# Editing a nanobody against a sigma-70 region 4 protein

The target was an RNA polymerase sigma-70 region 4 domain-containing protein from Caldisericota, possibly one domain of a longer chain. Its binding site was a largely helical surface of hydrophobic side chains interspersed with charged ones. No binder described here was made or tested, and all structures and binding effects are predictions.

Target sequence: MKLKNSERTVIEEVFFRGKNITQISKDLKVSRSCINYRLKKGMTNLKKLIVEEIGVDNVERLIKSTIKLH

Starting nanobody (VHH): DVQLVESGGGLVQPGGSLRLSCAASGFNFEFYTVGWFRQAPGKEREFIGAINLFFDITYYAISERGRFTISRDNSKNTLYLQMNSLRPEDTAVYYCAAGLPLFGLSSDESGYAYWGQGTLVTVSS

In silico complex, binder last:
Amino acid sequence: MKLKNSERTVIEEVFFRGKNITQISKDLKVSRSCINYRLKKGMTNLKKLIVEEIGVDNVERLIKSTIKLH
Amino acid sequence: DVQLVESGGGLVQPGGSLRLSCAASGFNFEFYTVGWFRQAPGKEREFIGAINLFFDITYYAISERGRFTISRDNSKNTLYLQMNSLRPEDTAVYYCAAGLPLFGLSSDESGYAYWGQGTLVTVSS
């Protein structure tokens, strides 16, 4: 499974460029509801891709390795 | 407009319990890691625990296991920190913070881009 280009674009605008839904809607000339749909579907698909590629146990191990123990 | 607002702080007696809230607006925090930190007077900010909402994985600083619990209310875009068996050394300003789910150390302030203003918890007789 791969992300659609429309899904990837919205994810990049939100997380790498820090834009809100309204700004992305203006920039891409697409309704806010469509941008929100693309974001939610894109993030759902991204999660599936990550779990398929490295496995649920490995995701948990990776995330927990970012914690410095005291 | 990404905004995090903590609430629920106040004065509580030793041995008491308190539940803090972290309300998010301007974004859907289910795509983020949300962490709780505290800063006691004259000390550096200290990591308490975090929940990776993207993968639904919760983790705590070892020193805080057993007394503090992070939970969420899916209907309210809100996270909670339940604090039990409170002690005077728990007196601090408590902060919630949000960051990307796989970037940076989750126990380090630098892994978080958005911060609330804090809520004061005082544990005293």
């Amino acid at each position: 499974m791969k992300l659609k280009n429309s899904e990837r674009t919205v994810i990049e605008e939100v997380f790498f460029r820090g834009k809100n839904i309204t700004q992305i809607s203006k920039d891409l000339k697409v309704s806010r509801s469509c941008i929100n749909y693309r974001l939610k579907k894109g993030m759902t698909n991204l999660k599936k891709l990550i779990v398929e590629e490295i496995g649920v146990d490995n995701v948990e191990r990776l995330i927990k390795s970012t914690i410095k123990l005291h | 407009d990404v905004q995090l607002v903590e609430s629920g702080g106040g004065l509580v007696q030793p041995g008491g319990s308190l539940r803090l809230s972290c309300a998010a607006s301007g974004f859907n925090f289910e795509f983020y890691t949300v962490g709780w930190f505290r800063q006691a007077p004259g000390k550096e900010r200290e990591f308490i625990g975090a929940i990776n909402l993207f993968f639904d994985i919760t983790y705590y600083a070892i020193s805080e296991r057993g007394r503090f619990t992070i939970s969420r209310d899916n209907s309210k875009n809100t996270l909670y920190l339940q604090m039990n068996s409170l002690r005077p050394e728990d007196t601090a300003v408590y902060y919630c913070a949000a960051g990307l789910p796989l970037f940076g150390l989750s126990s380090d302030e630098s892994g978080y881009a958005y911060w609330g203003q804090g809520t004061l918890v005082t544990v005293s007789s």

Numbering runs sequentially along each chain rather than by an antibody scheme. All three binding loops, or CDRs, met the target at the start. In CDR1, Phe31 lay against target Leu39, Lys40 and Met43. In CDR2, Phe54 and Phe55 both touched target Lys47. In CDR3, Leu100 reached target Phe15 and Ser107 reached target Ile67.

Each trial edited the reference, meaning the best binder so far, and was compared with it.

## Trial 1: Phe31Tyr + Leu102Ile

Bearing Phe31Tyr + Leu102Ile, the binder was predicted to bind about as strongly as before. Tyr31 kept target Leu39 and Met43 and exchanged Lys40 for Phe15, suggesting room for a hydroxyl on the ring. In CDR3, Leu102 had no stable partner, and isoleucine only grazed target Leu46. The starting design remained the reference.

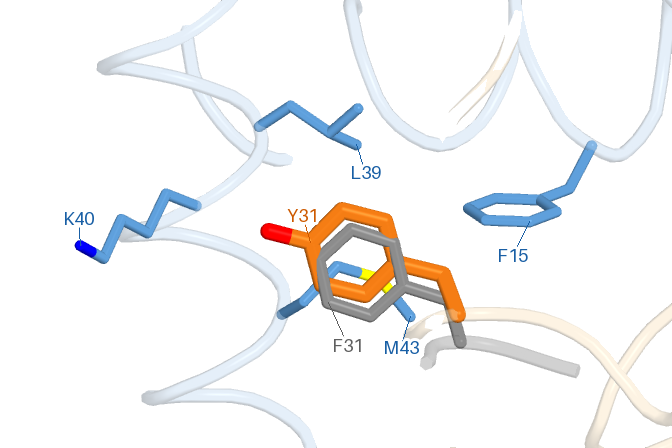
Phe31Tyr is shown with the old side chain in gray, the new one in orange, and target Phe15, Leu39, Lys40 and Met43 in blue. These views use one predicted model apiece and draw its polar contacts as dashes; the text follows the consensus of the predictions, so the two can differ.

## Trial 2: Phe55Val + Ile57Asn + Leu105Asn

Phe55Val + Ile57Asn + Leu105Asn destabilized the modelled complex and was dropped. Phe55 had nestled among target Lys47, Ile50, Val59 and Ile63, while Ile57 met target Glu60 and Leu105 brushed target Thr66. The variant could not be placed reliably, perhaps because every edit removed hydrophobic surface.

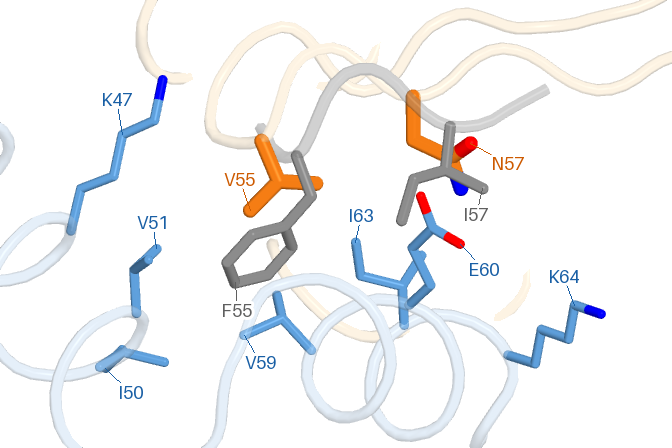
Phe55Val + Ile57Asn is shown beside target Lys47, Ile50, Val59, Glu60 and Ile63.

## Trial 3: Asn28Ser + Phe55Leu

Swapped into the reference, Asn28Ser + Phe55Leu impaired predicted binding and was discarded. No dependable pose emerged. Because binder Asn28 had no lasting target contact, Phe55Leu was the likelier cause: leucine is hydrophobic but lacks the broad face of a ring.

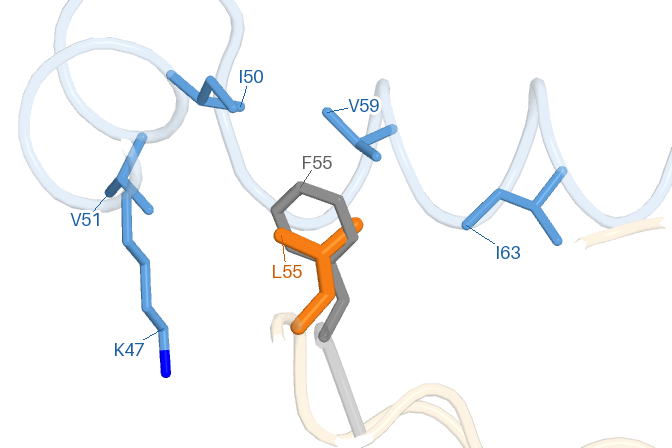
Phe55Leu appears among target Lys47, Ile50, Val59 and Ile63.

## Trial 4: Phe55Ser + Ser107Asn

Phe55Ser + Ser107Asn was predicted to be detrimental relative to the reference, which stood. The binding geometry became uncertain. A small, polar serine probably could not replace Phe55 against the target's aliphatic side chains, although altering binder Ser107 beside target Ile67 may have contributed.

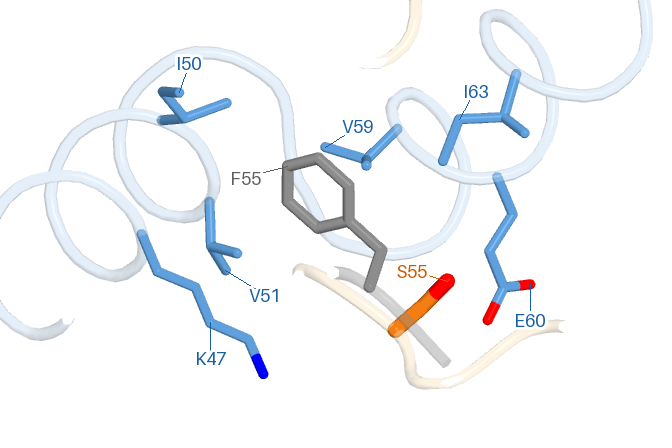
Phe55Ser is drawn with target Lys47, Ile50, Val59 and Ile63.

## Trial 5: Phe54Ile + Ser106Arg

The computed effect of Phe54Ile + Ser106Arg on binding was unfavorable, so neither edit was kept. Phe54 had rested on target Met43 and Lys47, with a backbone hydrogen bond to the latter, whereas Ser106 only skimmed target Thr66. The variant had no trustworthy pose. Either the missing ring or the bulky new charge could have been responsible.

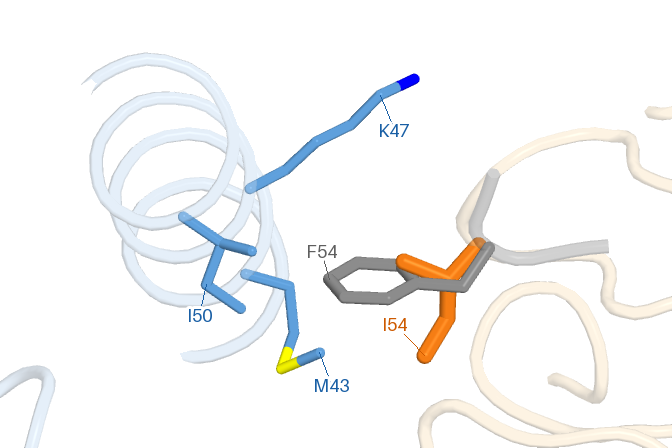
Phe54Ile is shown near target Met43, Lys47 and Ile50.

## Trial 6: Ile57Gln + Ser107Tyr

Bearing Ile57Gln + Ser107Tyr, the binder was expected to bind less strongly and was set aside. Its placement was unresolved. Glutamine made the residue facing target Glu60 polar, and tyrosine may have been too large for the space serine occupied beside target Ile67.

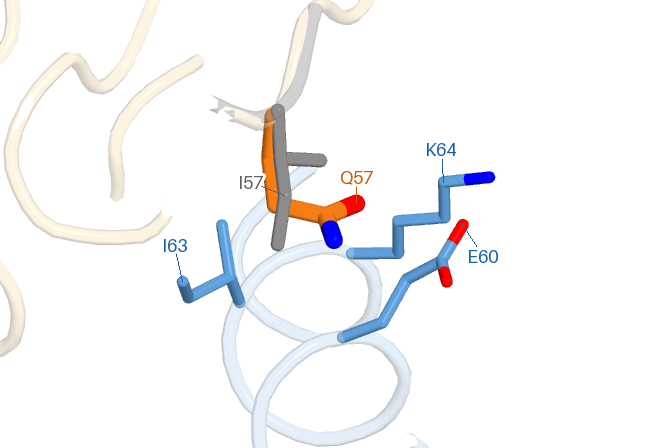
Ile57Gln, with the variant laid onto the earlier pose, appears beside target Glu60, Ile63 and Lys64.

## Trial 7: Gly26Asn + Gly111Pro

Gly26Asn + Gly111Pro stabilized the predicted complex, and the variant became the reference. Neither position, in CDR1 and CDR3 respectively, touched the target consistently before or after. Elsewhere, binder Pro101, Phe103 and Leu105 gained contacts with target Phe15, Ile63 and Lys64, respectively, while Phe31 lost target Lys40. Proline restricts a backbone that glycine leaves flexible, so it may have organized CDR3, though its effect was not separated from that of Gly26Asn.

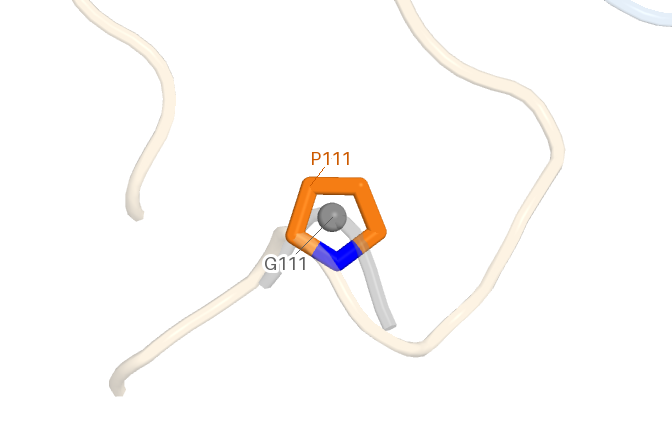
Gly111Pro is shown with the old binder laid onto the new pose and no target residue near enough to draw.

## Trial 8: Leu102Ile + Leu105Val

Introduced into the reference, Leu102Ile + Leu105Val sharply impaired predicted binding and was rejected. Position 102 lost target Phe15, and position 105 kept target Ile67 but lost Ile63 and Lys64. Binder Phe103 also came away from target Ile50, Leu62 and Ile63. Both new residues branch close to the backbone, which may have distorted the loop, and valine has a shorter reach.

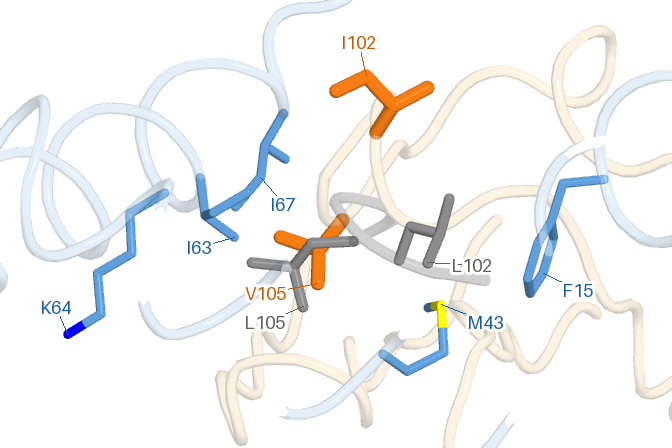
Leu102Ile + Leu105Val is drawn with target Phe15, Ile63, Lys64 and Ile67.

## Trial 9: Gly104Phe + Glu109Asp

Gly104Phe + Glu109Asp was predicted to benefit binding, and both CDR3 edits entered the reference. Where glycine had no regular partner, Phe104 lay against target Val59, Leu62 and Ile63, plausibly burying more hydrophobic surface. Neither acid at 109 made a sustained contact.

The pose also shifted. Binder Thr33 reached target Ile67, and the framework engaged target His70 through Phe37 packing and a backbone hydrogen bond from Arg45. In exchange, Leu102 lost target Phe15, and Phe103 lost target Ile50 and Leu62.

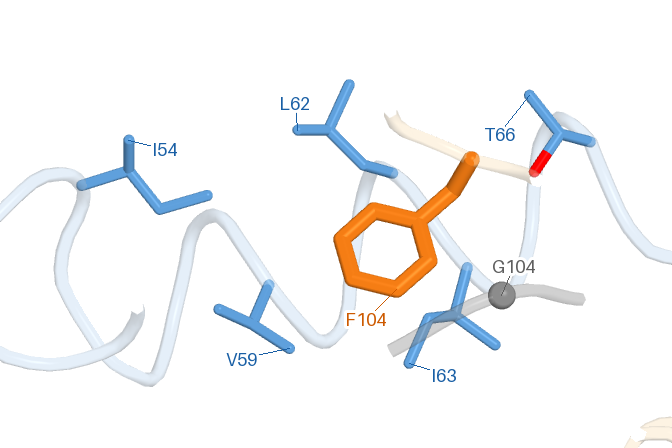
Gly104Phe, with the old binder laid onto the new pose, appears near target Val59, Leu62 and Ile63.

## Trial 10: Glu30Asn + Phe55Arg

The predicted effect of Glu30Asn + Phe55Arg was strongly detrimental, and the reference stood. No convincing pose was found. Glu30Asn removed the CDR1 charge that had formed a salt bridge with target Lys40. Phe55Arg put a positive charge where a ring had met a hydrophobic patch and target Lys47, probably a poor match for both.

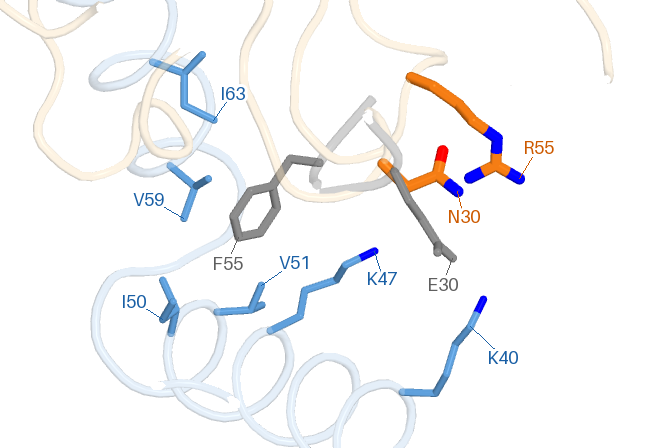
Glu30Asn + Phe55Arg, laid onto the earlier pose, is shown with target Lys40, Lys47, Ile50 and Ile63.

## Trial 11: Phe31Trp + Asn52Ile + Leu100Phe

Bearing Phe31Trp + Asn52Ile + Leu100Phe, the binder had far weaker computed binding and was not retained. Trp31 traded target Phe15 for Lys40, position 52 in CDR2 stayed on target Ile63, and Phe100 added target Phe16 and Leu46 to Phe15.

The pose moved, and binder Tyr114 gained a hydrogen bond to the backbone of target Val14. However, the Glu30 salt bridge broke, and binder Thr33 and Phe37 left target Ile67 and His70. The larger rings may have bought local packing at the expense of the overall fit.

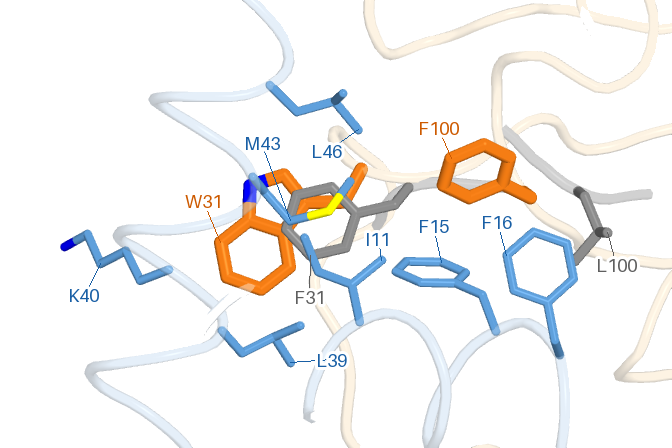
Phe31Trp + Leu100Phe appears with target Phe15, Phe16, Leu39, Lys40, Met43 and Leu46.

## Trial 12: Phe54Leu + Phe104Asn

Phe54Leu + Phe104Asn greatly destabilized the modelled complex and was dropped. Leu54 kept target Met43 and the backbone hydrogen bond but no longer packed against target Leu46 or Lys47. Asn104 gave up target Val59, Leu62 and Ile63. The binder's Glu30 salt bridge, Arg45 hydrogen bond and Pro101 contact with target Met43 also vanished, suggesting that one or both rings had steadied the wider interface.

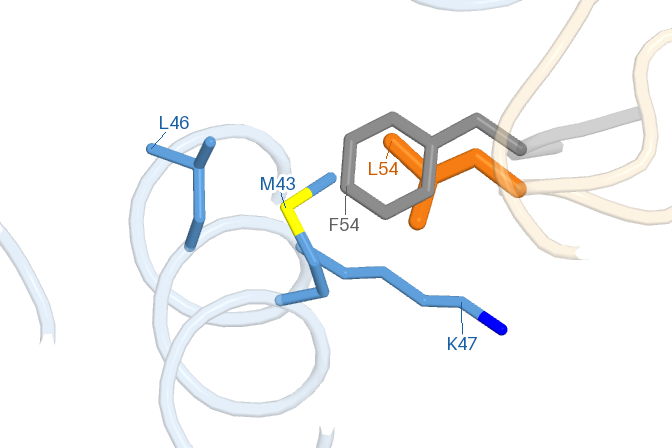
Phe54Leu is shown beside target Met43, Leu46 and Lys47.

## Trial 13: Ile57Leu + Leu102Phe + Phe103Asn

Swapped into the reference, Ile57Leu + Leu102Phe + Phe103Asn boosted predicted binding and was carried forward. Leu102 had touched target Leu46 and Ile50, whereas Phe102 met target Phe15, Phe16 and Leu46, an aromatic-rich patch likely to suit a ring. Asn103 relinquished target Thr66 and Ile67, and Leu57 kept target Glu60 but lost Ile63 and Lys64.

Meanwhile, binder Phe55, Tyr59 and Leu105 gained target Val51, Ile63 and Ile50, respectively. The gains apparently outweighed the losses, though no single edit could be credited.

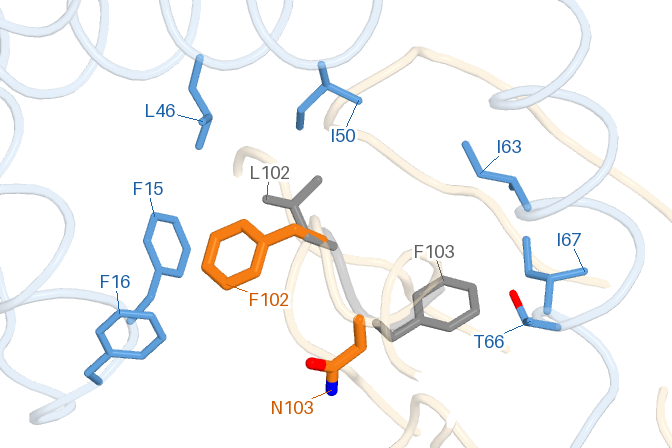
Leu102Phe + Phe103Asn is drawn with target Phe15, Phe16, Leu46, Thr66 and Ile67.

## Trial 14: Phe54Val + Leu57Ile + Pro101Lys

Phe54Val + Leu57Ile + Pro101Lys was predicted to be highly detrimental and was discarded. The variant lacked a reliable pose. Phe54 had covered target Met43, Leu46, Lys47 and Ile50, and Pro101 had met target Phe15 and Met43. Since Ile57 had served in earlier references, the lost ring and the lysine facing nonpolar residues were the likelier causes.

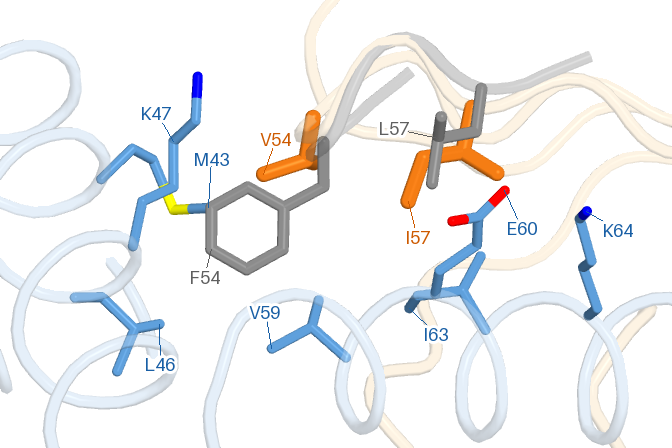
Phe54Val + Leu57Ile appears near target Met43, Leu46, Lys47 and Glu60.

## Trial 15: Ile51Leu + Ser110Asn

The computed effect of Ile51Leu + Ser110Asn was very unfavorable, leaving the reference unchanged. In CDR3, Asn110 still touched target His70 but lacked serine's hydrogen bond to the backbone of target Leu69, perhaps because its amide reached too far. In CDR2, Leu51 lost a glancing contact with target Ile67. Binder Phe55 also left target Ile50 and Val51, and Pro111 left target Thr66, so these modest chemical changes had effects beyond their own positions.

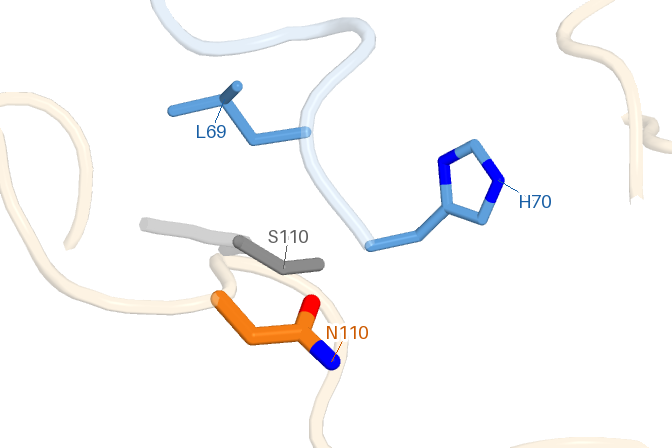
Ser110Asn is shown with target Leu69 and His70.

## Trial 16: Phe102Trp + Leu105Met

Bearing Phe102Trp + Leu105Met, the binder was predicted to bind much less strongly and was rejected. Its position on the target was uncertain. Tryptophan may have overfilled the space by target Phe15, Phe16 and Leu46, or flexible methionine may have served less well than leucine against target Ile50.

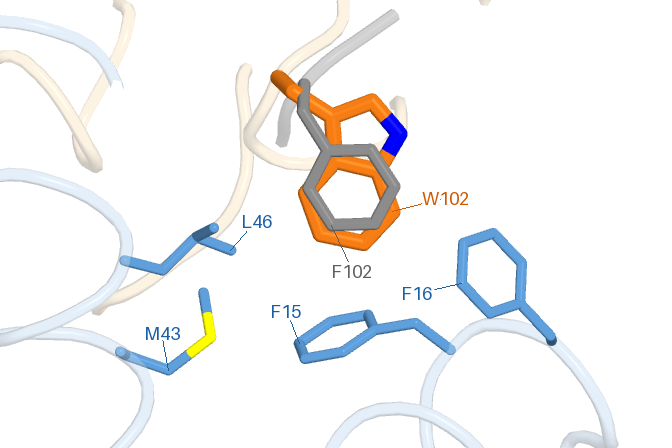
Phe102Trp appears among target Phe15, Phe16, Met43 and Leu46.

## Trial 17: Phe55Leu + Asp109Gly

Phe55Leu + Asp109Gly severely destabilized the predicted complex and was not adopted. As in trial 3, no dependable pose accompanied Leu55. Binder Asp109 had only brushed target Leu69, so the missing ring was again the likelier cause, although glycine could also have loosened CDR3.

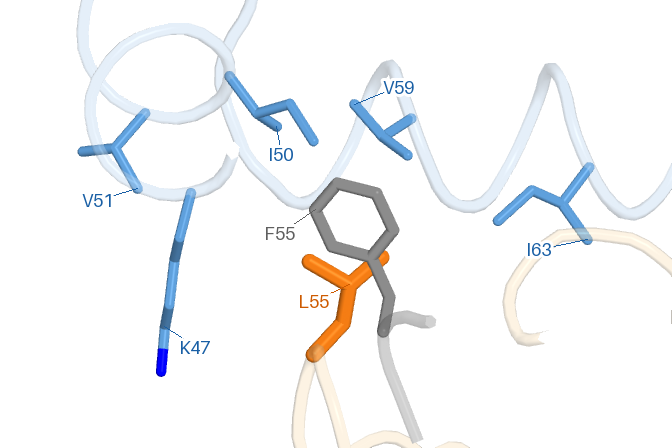
Phe55Leu is drawn beside target Lys47, Ile50, Val51, Val59 and Ile63.

## The final design

The best design came from trial 13 and carried Gly26Asn + Ile57Leu + Leu102Phe + Phe103Asn + Gly104Phe + Glu109Asp + Gly111Pro. It was predicted to bind far better than the start, with a confidently modelled interface.

Final sequence: DVQLVESGGGLVQPGGSLRLSCAASNFNFEFYTVGWFRQAPGKEREFIGAINLFFDLTYYAISERGRFTISRDNSKNTLYLQMNSLRPEDTAVYYCAAGLPFNFLSSDDSPYAYWGQGTLVTVSS

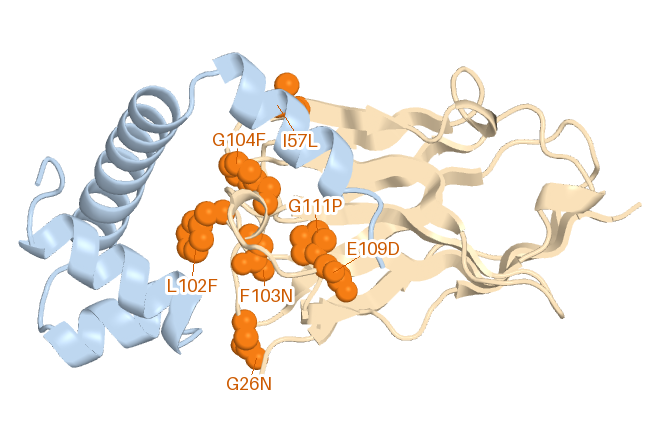
The final complex is shown with the target in pale blue, the binder in pale orange, and side chains that differ from the start as orange spheres.

## What this target wants from a binder

The predictions favored phenylalanines spread across the target's hydrophobic helices. Binder Phe54 covered target Met43, Leu46 and Lys47, Phe55 covered target Ile50, Val51, Val59 and Ile63, Phe102 joined target Phe15 and Phe16, and Phe104 met target Val59, Leu62 and Ile63. Binder Phe31, Tyr32, Leu100 and Pro101 added nonpolar surface around target Phe15.

At the edges, the favored design paired an acid at binder position 30 with target Lys40, and used Ser110, Tyr112 and framework Arg45 for hydrogen bonds to the target's C-terminal stretch. Binder Pro111 may have helped shape CDR3.

The predictions argued against smaller or charged replacements for the interface phenylalanines, especially at binder positions 54 and 55, and against tryptophan at 31 or 102. They also disfavored variants that lost the Glu30 salt bridge or the Ser110 hydrogen bond. Because every trial combined edits, these preferences for individual positions remain inferences.